Mutating a minibinder against a phage repressor protein

The target was a phage repressor protein from Halobacteriales.

Target sequence: MTNADNMILEFFEENLLALPPSVVSYHLDFSRTHIRNRMRKLESEGLLNKVHEQRGYYEITQKGLDYLAGELKAEDLEFDD

Starting binder sequence: SSDASILFGLMLKELNGEITAEEFDREFFRIFGDEYEKVKRESGGKMSSDEIFDEVVERFIKKDPEALKKFLASN

In silico complex, binder last:
């Protein structure tokens, strides 16, 4: 997991839409190539789903939401994620 | 409104099931088909369909970034 990965997942948590890399990269101010590579990685780990092959839309999965929920709990407990 | 606003509107309609993928393709290629083919040619055939589509999306975001902000704020 990188800082970009966490920011991508947080973007999709806040914007519960299926969206392509260019929307994400513009919003987060990262290169689109970098964001596309990270979104593909997050999909391979089951944290995002690719929901449209021809348009390359991704959306957050329940596993992705559960990951973010665990991260939010780290401040209240000793957390070594 | 802008071409970017039209594009985001079409994307949302397909995602919400208001139009079919065939209806999206018809309108997308009617309005944005020249840009899609330009990207495809410039890529030399090395880009997949989703990469070409996303490059078109990026080009219109850059022309009118406020359209994206408005789209995200309204959804």
């Amino acid at each position: 997991m990188t800082n970009a990965d966490n920011m991508i997942l947080e973007f999709f948590e806040e914007n519960l839409l299926a969206l392509p890399p260019s929307v994400v990269s513009y919003h987060l101010d990262f290169s689109r190539t970098h964001i596309r590579n990270r979104m593909r990685k997050l999909e391979s780990e089951g944290l995002l789903n690719k929901v449209h092959e021809q348009r390359g839309y991704y959306e957050i999965t329940q596993k992705g939401l559960d990951y973010l929920a665990g991260e939010l709990k780290a401040e209240d407990l000793e957390f070594d994620d | 409104s802008s071409d970017a606003s039209i594009l985001f509107g079409l994307m949302l309609k397909e995602l919400n099931g208001e139009i079919t993928a065939e209806e999206f393709d018809r309108e997308f290629f009617r309005i944005f088909g020249d840009e899609y083919e330009k990207v495809k040619r410039e890529s030399g055939g090395k880009m997949s369909s989703d990469e070409i589509f996303d490059e078109v999306v990026e080009r219109f975001i850059k022309k009118d970034p406020e359209a994206l902000k408005k789209f995200l704020a309204s959804n």

All structures and outcomes here were computed predictions, and none was measured in a laboratory.

The first step evaluated the binder mutations Leu15 to Ile and Lys69 to Glu, which together helped predicted binding. In helix 1, Ile15 lay against the target's Ala18 and Tyr57, as leucine had. In helix 4, Lys69 had lacked a steady partner, whereas Glu69, able to accept hydrogen bonds, made one with target His27. Binder Glu14 also gained one with target Tyr57. Either mutation could have contributed, and this variant became the reference for comparison.

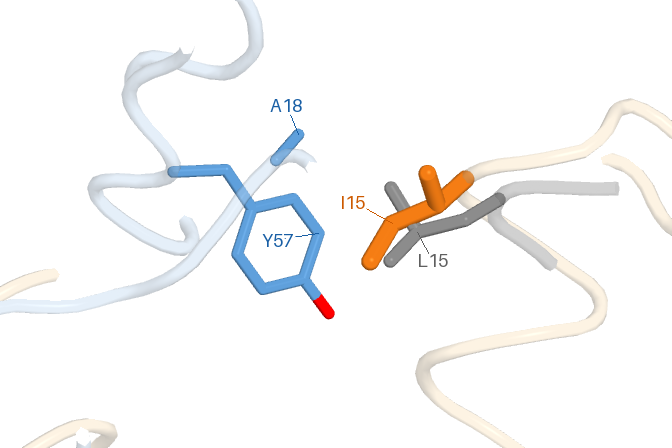
Leu15 to Ile beside target Ala18 and Tyr57, with the old side chain gray, the new one orange and target residues blue. The close-ups each come from a single predicted structure, whose polar contacts are dashed; the description keeps to bonds found in a majority of the models.

With Glu14 to Asp, Ile15 to Leu, Glu51 to Asp and Glu58 to Arg, the predicted grip was far looser. The shorter Asp14 kept a salt bridge to target Arg55 but lost its hydrogen bonds to target His52 and Tyr57, suggesting that reach mattered. In helix 3, Asp51 no longer rested on target Arg36, and Arg58 replaced a salt bridge to target Arg32 with a like charge. Leu15 packed as before. The reference stood.

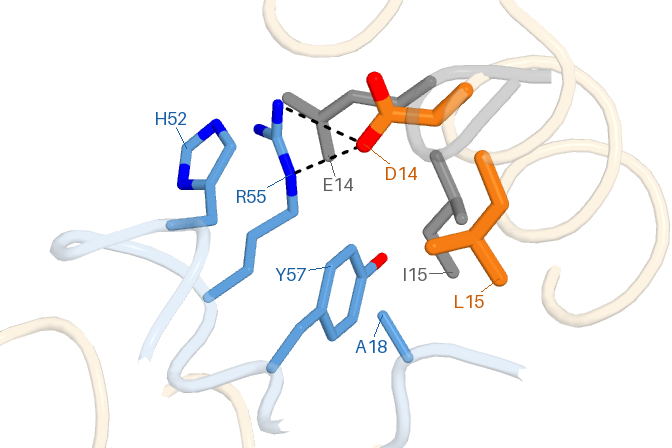
Glu14 to Asp and Ile15 to Leu near target Ala18, His52, Arg55 and Tyr57.

With Met11 to Asp and Phe24 to Ile, the binder appeared in the model to bind much less tightly. Met11 had covered the target's Pro20 and Tyr57, and Phe24, in helix 2, had lain against target Arg55. Their replacements hardly reached the target, and the binder shifted, breaking Glu14's links to target His52 and Arg55. A charge probably suited methionine's nonpolar site poorly. Neither mutation was kept.

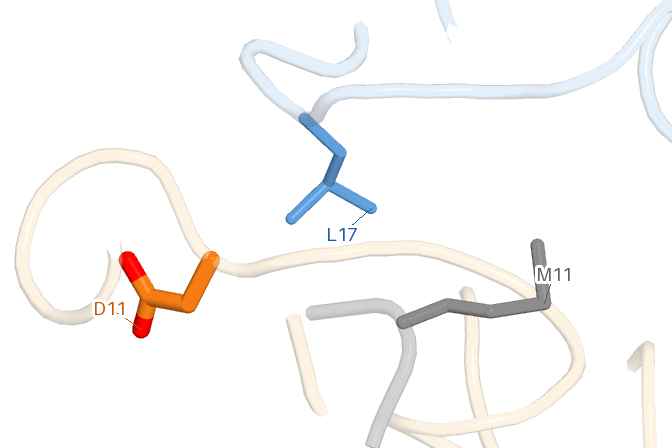
Met11 to Asp near target Leu17, with the old binder laid onto the new pose.

Glu14 to Leu with Asp50 to Glu was expected to weaken binding greatly. Leucine still touched the target's His52 and Tyr57 but could form neither hydrogen bonds nor a salt bridge. At the start of helix 3, Glu50 reached target Lys50 and Gly56 but gave up Asp50's backbone hydrogen bond to target Gln54. The new contacts apparently did not compensate, and the pair was dropped.

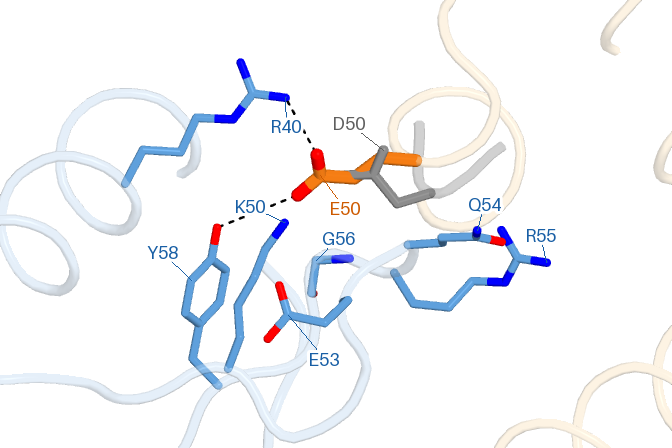
Asp50 to Glu among target Arg40, Lys50, Gln54, Arg55 and Gly56.

Asp54 to Tyr and Glu55 to Asp left a weaker predicted binder. Asp54, in helix 3, had hydrogen-bonded to the target's Ser22 and paired with its Arg32 and Arg36. Tyrosine spread over more surface, including target Pro20 and Gly56, but lacked the charge for salt bridges, while Asp55 lost the bridge to target Arg32. Charge pairing seemed more valuable here than bulk, and the reference was unchanged.

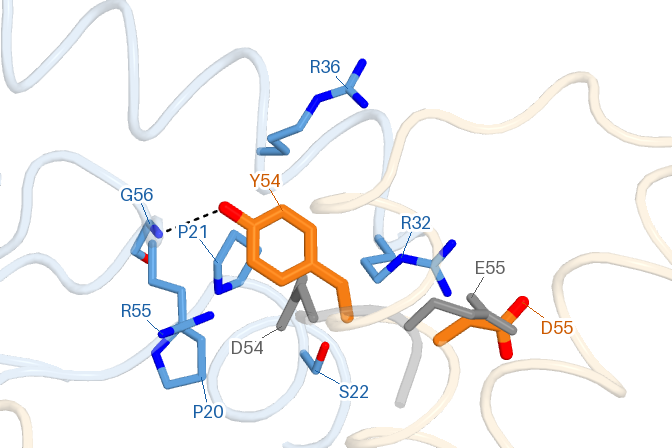
Asp54 to Tyr and Glu55 to Asp near target Pro20, Ser22, Arg32 and Arg36.

The substitutions Asn16 to Lys and Asp25 to Asn enhanced predicted affinity. Position 16 had no lasting target contact in either form. In helix 2, Asn25 exchanged a salt bridge with target Arg55 for a hydrogen bond, so this arginine apparently did not need an acid there. The contacts did not clearly explain the gain. Both mutations entered the reference.

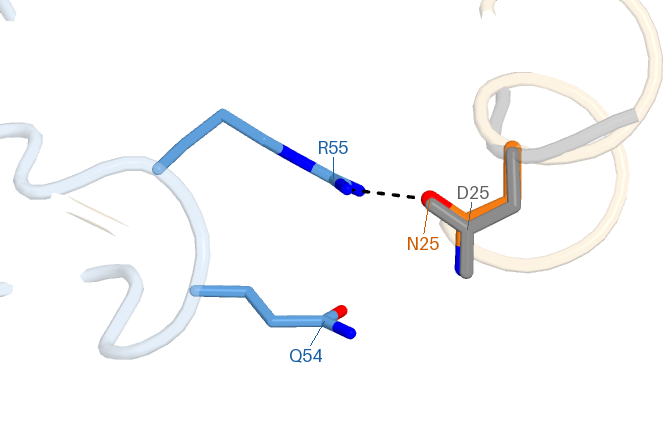
Asp25 to Asn beside target Gln54 and Arg55.

Ser48 to Ala and Phe60 to Tyr, evaluated together, neither helped nor hurt predicted binding appreciably. Position 48 lay in a loop and position 60 in helix 3, and neither engaged the target steadily before or after, which probably explained the tolerance. The reference was retained.

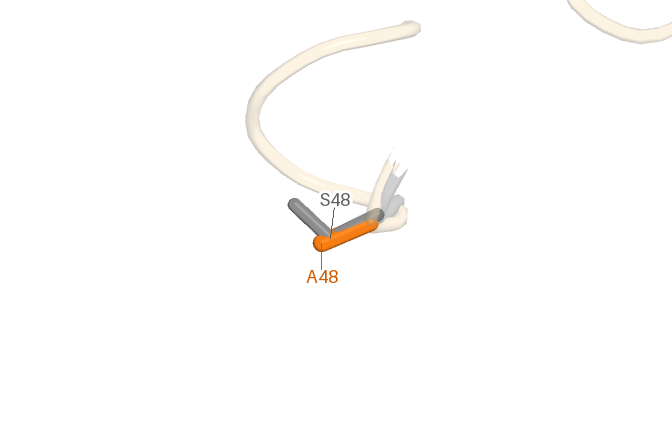
Ser48 to Ala, with no target residue close enough to draw.

The variant carrying Ala21 to Leu, Glu51 to Ala, Phe53 to Leu and Glu58 to Lys had a much looser predicted grip. Ala51 gave up the salt bridge to target Arg40 and the contact with target Arg36. Leu53 lost the aromatic ring's contact with target Tyr57, Lys58 brought positive charge near target Arg32, and Leu21, like alanine, only grazed the target. No single loss could be blamed, and all were discarded.

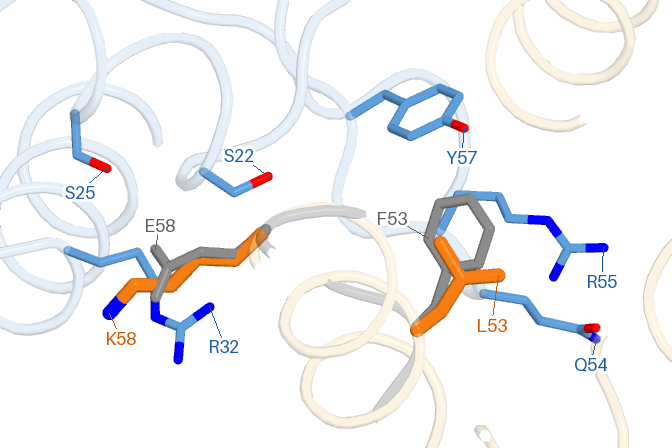
Glu58 to Lys and Phe53 to Leu near target Arg32, Arg55 and Tyr57.

With Glu14 to Asp, Asp50 to Asn, Glu55 to Arg and Glu69 to Asp, the modelled binder appeared to bind far less tightly. Asp14 again missed target His52. Asn50 gained hydrogen bonds but lost a salt bridge to target Lys50, and the binder's new Arg55 faced target Arg32 with a like charge where glutamate had paired with it. Asp69 made little contact. Removing acids opposite this basic surface plausibly contributed, and the variant was set aside.

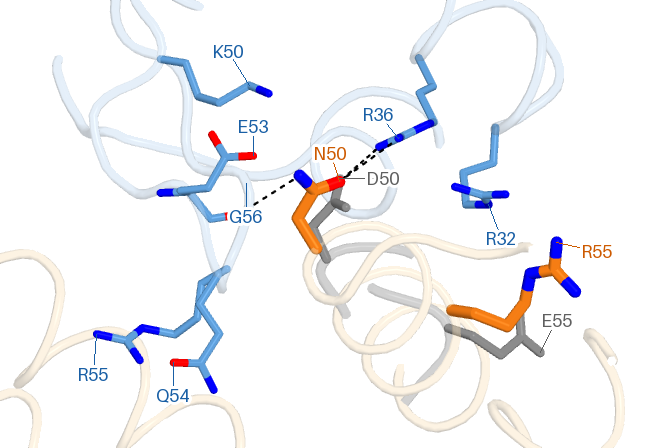
Asp50 to Asn and Glu55 to Arg near target Arg32, Arg36, Lys50 and Gln54.

Asp50 to Asn with Asp54 to Asn was expected to weaken binding sharply. These mutations removed charge while nearly preserving shape. Asn54 still hydrogen-bonded to target Ser22, but its bridges to target Arg32 and Arg36 vanished. Asn50 lost the bridge to target Lys50 and the backbone bond to target Gln54. Negative charge therefore seemed important at one or both positions, and the aspartates stayed.

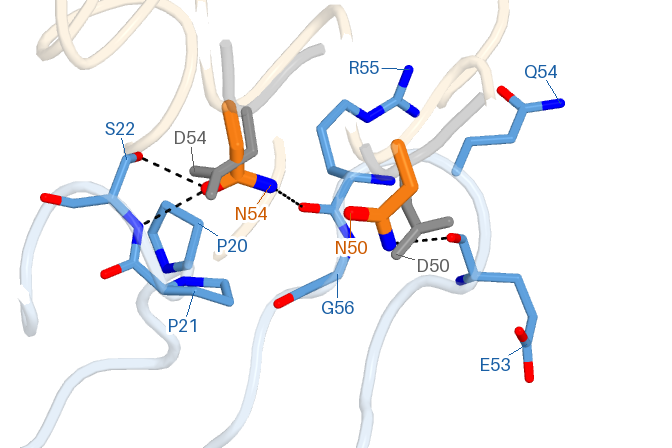
Asp54 to Asn and Asp50 to Asn near target Ser22, Glu53 and Gln54.

Glu14 to Asn, Asn25 to Gln, Phe53 to Trp and Glu58 to Gln left a much weaker predicted binder. Asn14 and Gln25 only brushed target Arg55, and position 14 lost its bonds to target His52 and Tyr57. Trp53 kept phenylalanine's partners, while Gln58 hydrogen-bonded to target Arg32. The lost polar network around target Arg55 was a likely cause, and nothing was carried forward.

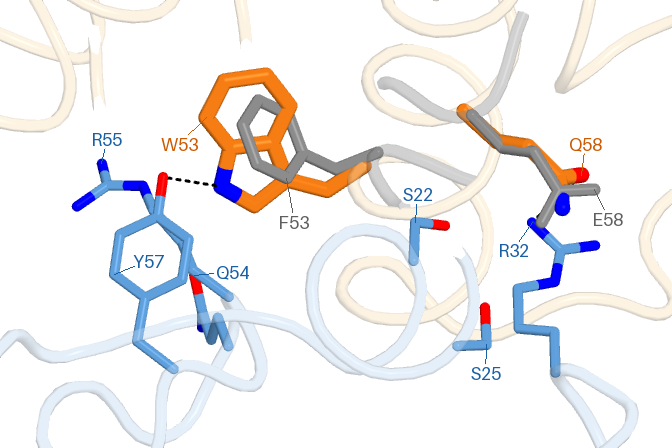
Phe53 to Trp and Glu58 to Gln near target Ser22, Arg32, Arg55 and Tyr57.

The substitutions Ser49 to Lys and Glu58 to Ser were roughly neutral for predicted affinity. The longer Lys49, in helix 3, settled against target Gln54, which serine had scarcely reached. Ser58 still touched target Arg32 without a salt bridge, suggesting that this bridge was dispensable, unless Lys49 had offset its loss. The reference remained in place.

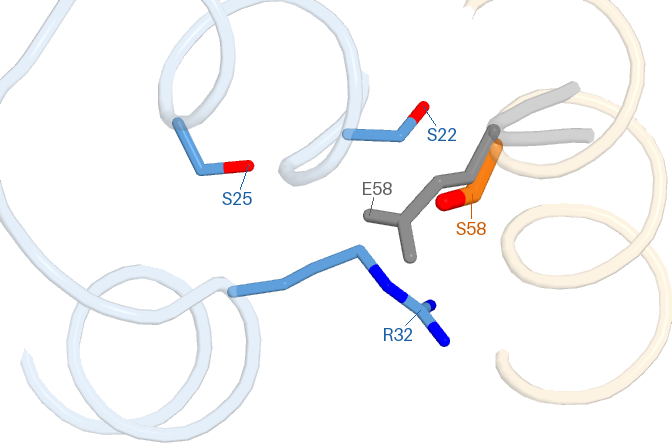
Glu58 to Ser near target Ser22, Ser25 and Arg32.

Ala21 to Ser, Ser49 to Lys, Glu58 to Arg and Phe71 to Met together helped predicted binding. In helix 2, Ser21's hydroxyl allowed hydrogen bonds to target His52 and Arg55, which alanine had only grazed. Lys49 again met target Gln54, while Met71 largely withdrew from target Leu19. Arg58 lay along target Ser22 and Arg32 despite the like charge, so that mutation alone probably had not caused the second step's decline. Ser21 offered a plausible but unisolated explanation, and the whole set entered the reference.

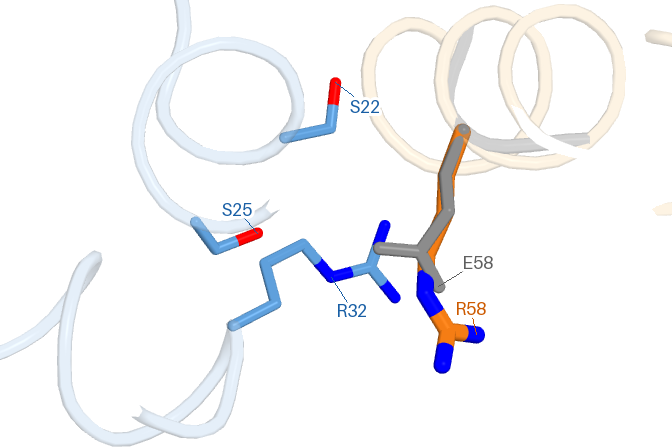
Glu58 to Arg near target Ser22, Ser25 and Arg32.

With Leu12 to Val and Asp50 to Gln, the predicted grip was looser. The shorter Val12, in helix 1, lost most of leucine's hydrophobic contact with target Leu17. Gln50 touched target Gln54, Arg55 and Gly56 but lacked both aspartate's charge and its backbone bond to target Gln54. Either change could have been costly, and neither was adopted.

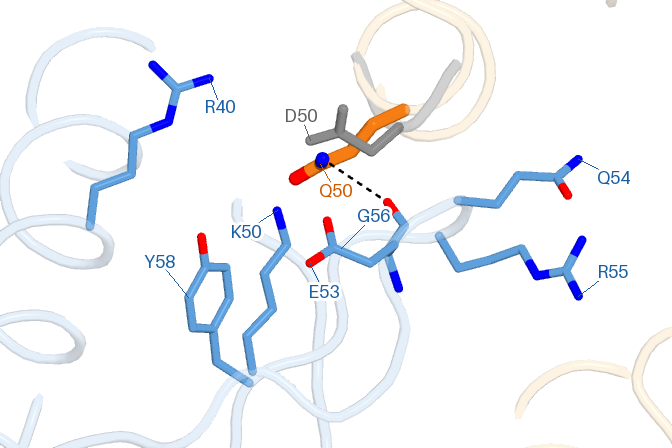
Asp50 to Gln among target Arg40, Lys50, Gln54, Arg55 and Gly56.

With Asp50 to Ser, Glu51 to Lys, Asp54 to Ala and Glu55 to Met, the binder was predicted to bind far less tightly. The original acids had faced the target's Gln54, Arg40, Arg36 and Arg32. Without them the binder could not be placed reliably, so new contacts were unknown, although lost charge complementarity was a reasonable inference. The variant was dropped.

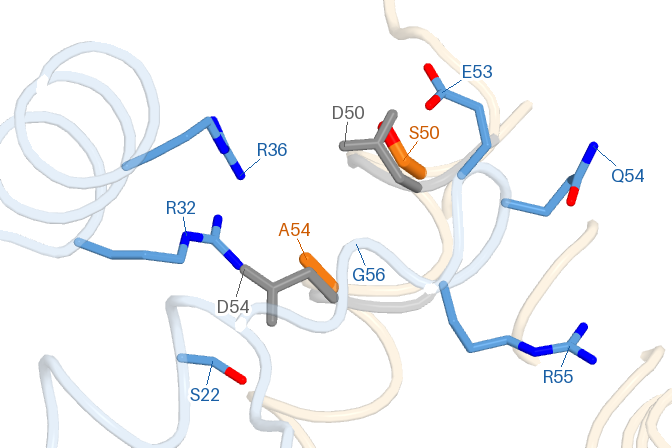
Asp54 to Ala and Asp50 to Ser near target Ser22, Arg32, Arg36 and Gln54, with the variant laid onto the earlier pose.

Ile15 to Val with Pro65 to Leu was expected to weaken binding. Val15 still met target Ala18 and Tyr57, and Leu65, in helix 4, met target Tyr26 as proline had. Binder Ser21 lost its bond to target Arg55, but the contacts otherwise explained little. The reference stood.

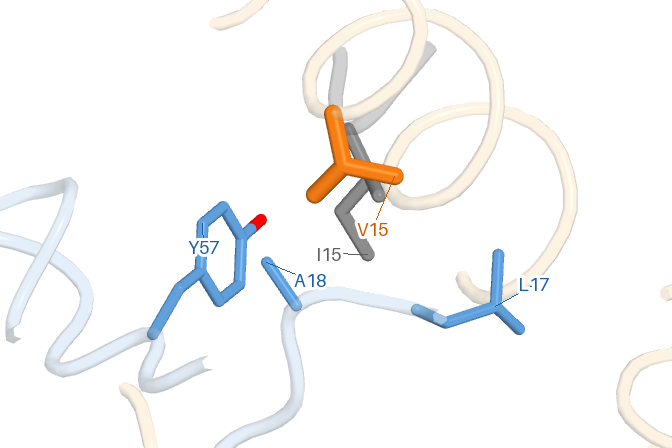
Ile15 to Val beside target Leu17, Ala18 and Tyr57.

Glu14 to Trp, Glu51 to Pro, Glu55 to Asp and Arg58 to Asn left a far weaker predicted binder, whose position on the target was uncertain. Tryptophan could not reproduce Glu14's salt bridge to target Arg55, and proline removed the partner of target Arg40 and may have distorted helix 3. These explanations remained conjecture, and the mutations were discarded.

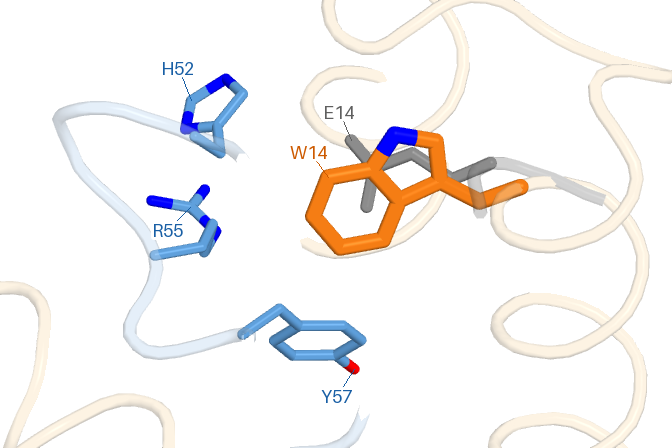
Glu14 to Trp near target His52, Arg55 and Tyr57.

The substitutions Leu68 to His and Leu72 to Gln, in helix 4, reduced predicted affinity. His68 stayed against target Val23 and Tyr26 and hydrogen-bonded to target His27, while Gln72 left target Leu19 for His27. Polar side chains probably suited this largely hydrophobic patch less well, so the leucines were retained.

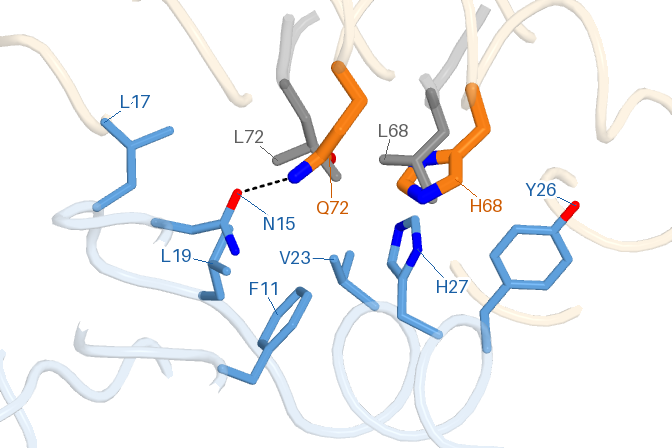
Leu68 to His and Leu72 to Gln near target Leu19, Val23, Tyr26 and His27.

The best design came from the thirteenth step and carried Ile15, Lys16, Ser21, Asn25, Lys49, Arg58, Glu69 and Met71. It was predicted to bind far better than the starting binder, with a confidently modelled interface.

Final binder sequence: SSDASILFGLMLKEIKGEITSEEFNREFFRIFGDEYEKVKRESGGKMSKDEIFDEVVRRFIKKDPEALEKMLASN

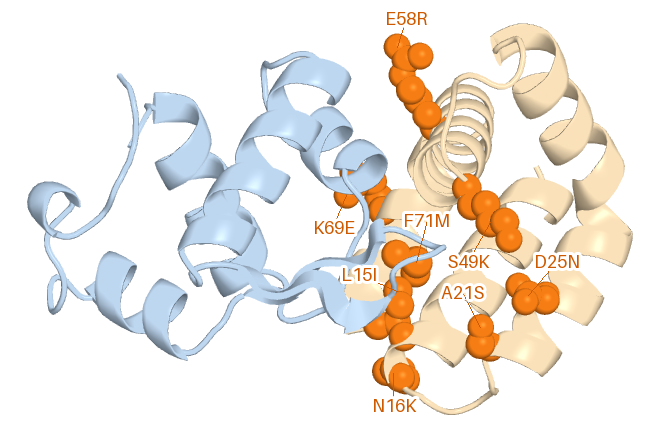
The final complex, with the target pale blue, the binder pale orange and side chains differing from the start as orange spheres.

Although mutations were only tested in groups, the predictions consistently favored acids at binder positions 50, 51, 54 and 55, facing the target's Arg32, Arg36, Arg40 and Gln54, with Asp54 also bonding to target Ser22. They favored glutamate at binder position 14, long and charged enough to link target His52, Arg55 and Tyr57, with the small polar Ser21 and Asn25 nearby. Binder position 58 did not need an acid, and glutamate at 69 could engage target His27.

Around these polar contacts, the predictions favored hydrophobic binder residues: Met11, Leu12 and Ile15 against target Leu17, Ala18, Pro20 and Tyr57; Phe24 and Phe53 against target Arg55; and Pro65, Leu68 and Leu72 against target Leu19, Val23 and Tyr26. They disfavored neutralizing or reversing the acidic cluster, replacing Glu14, and making the hydrophobic contacts smaller or more polar.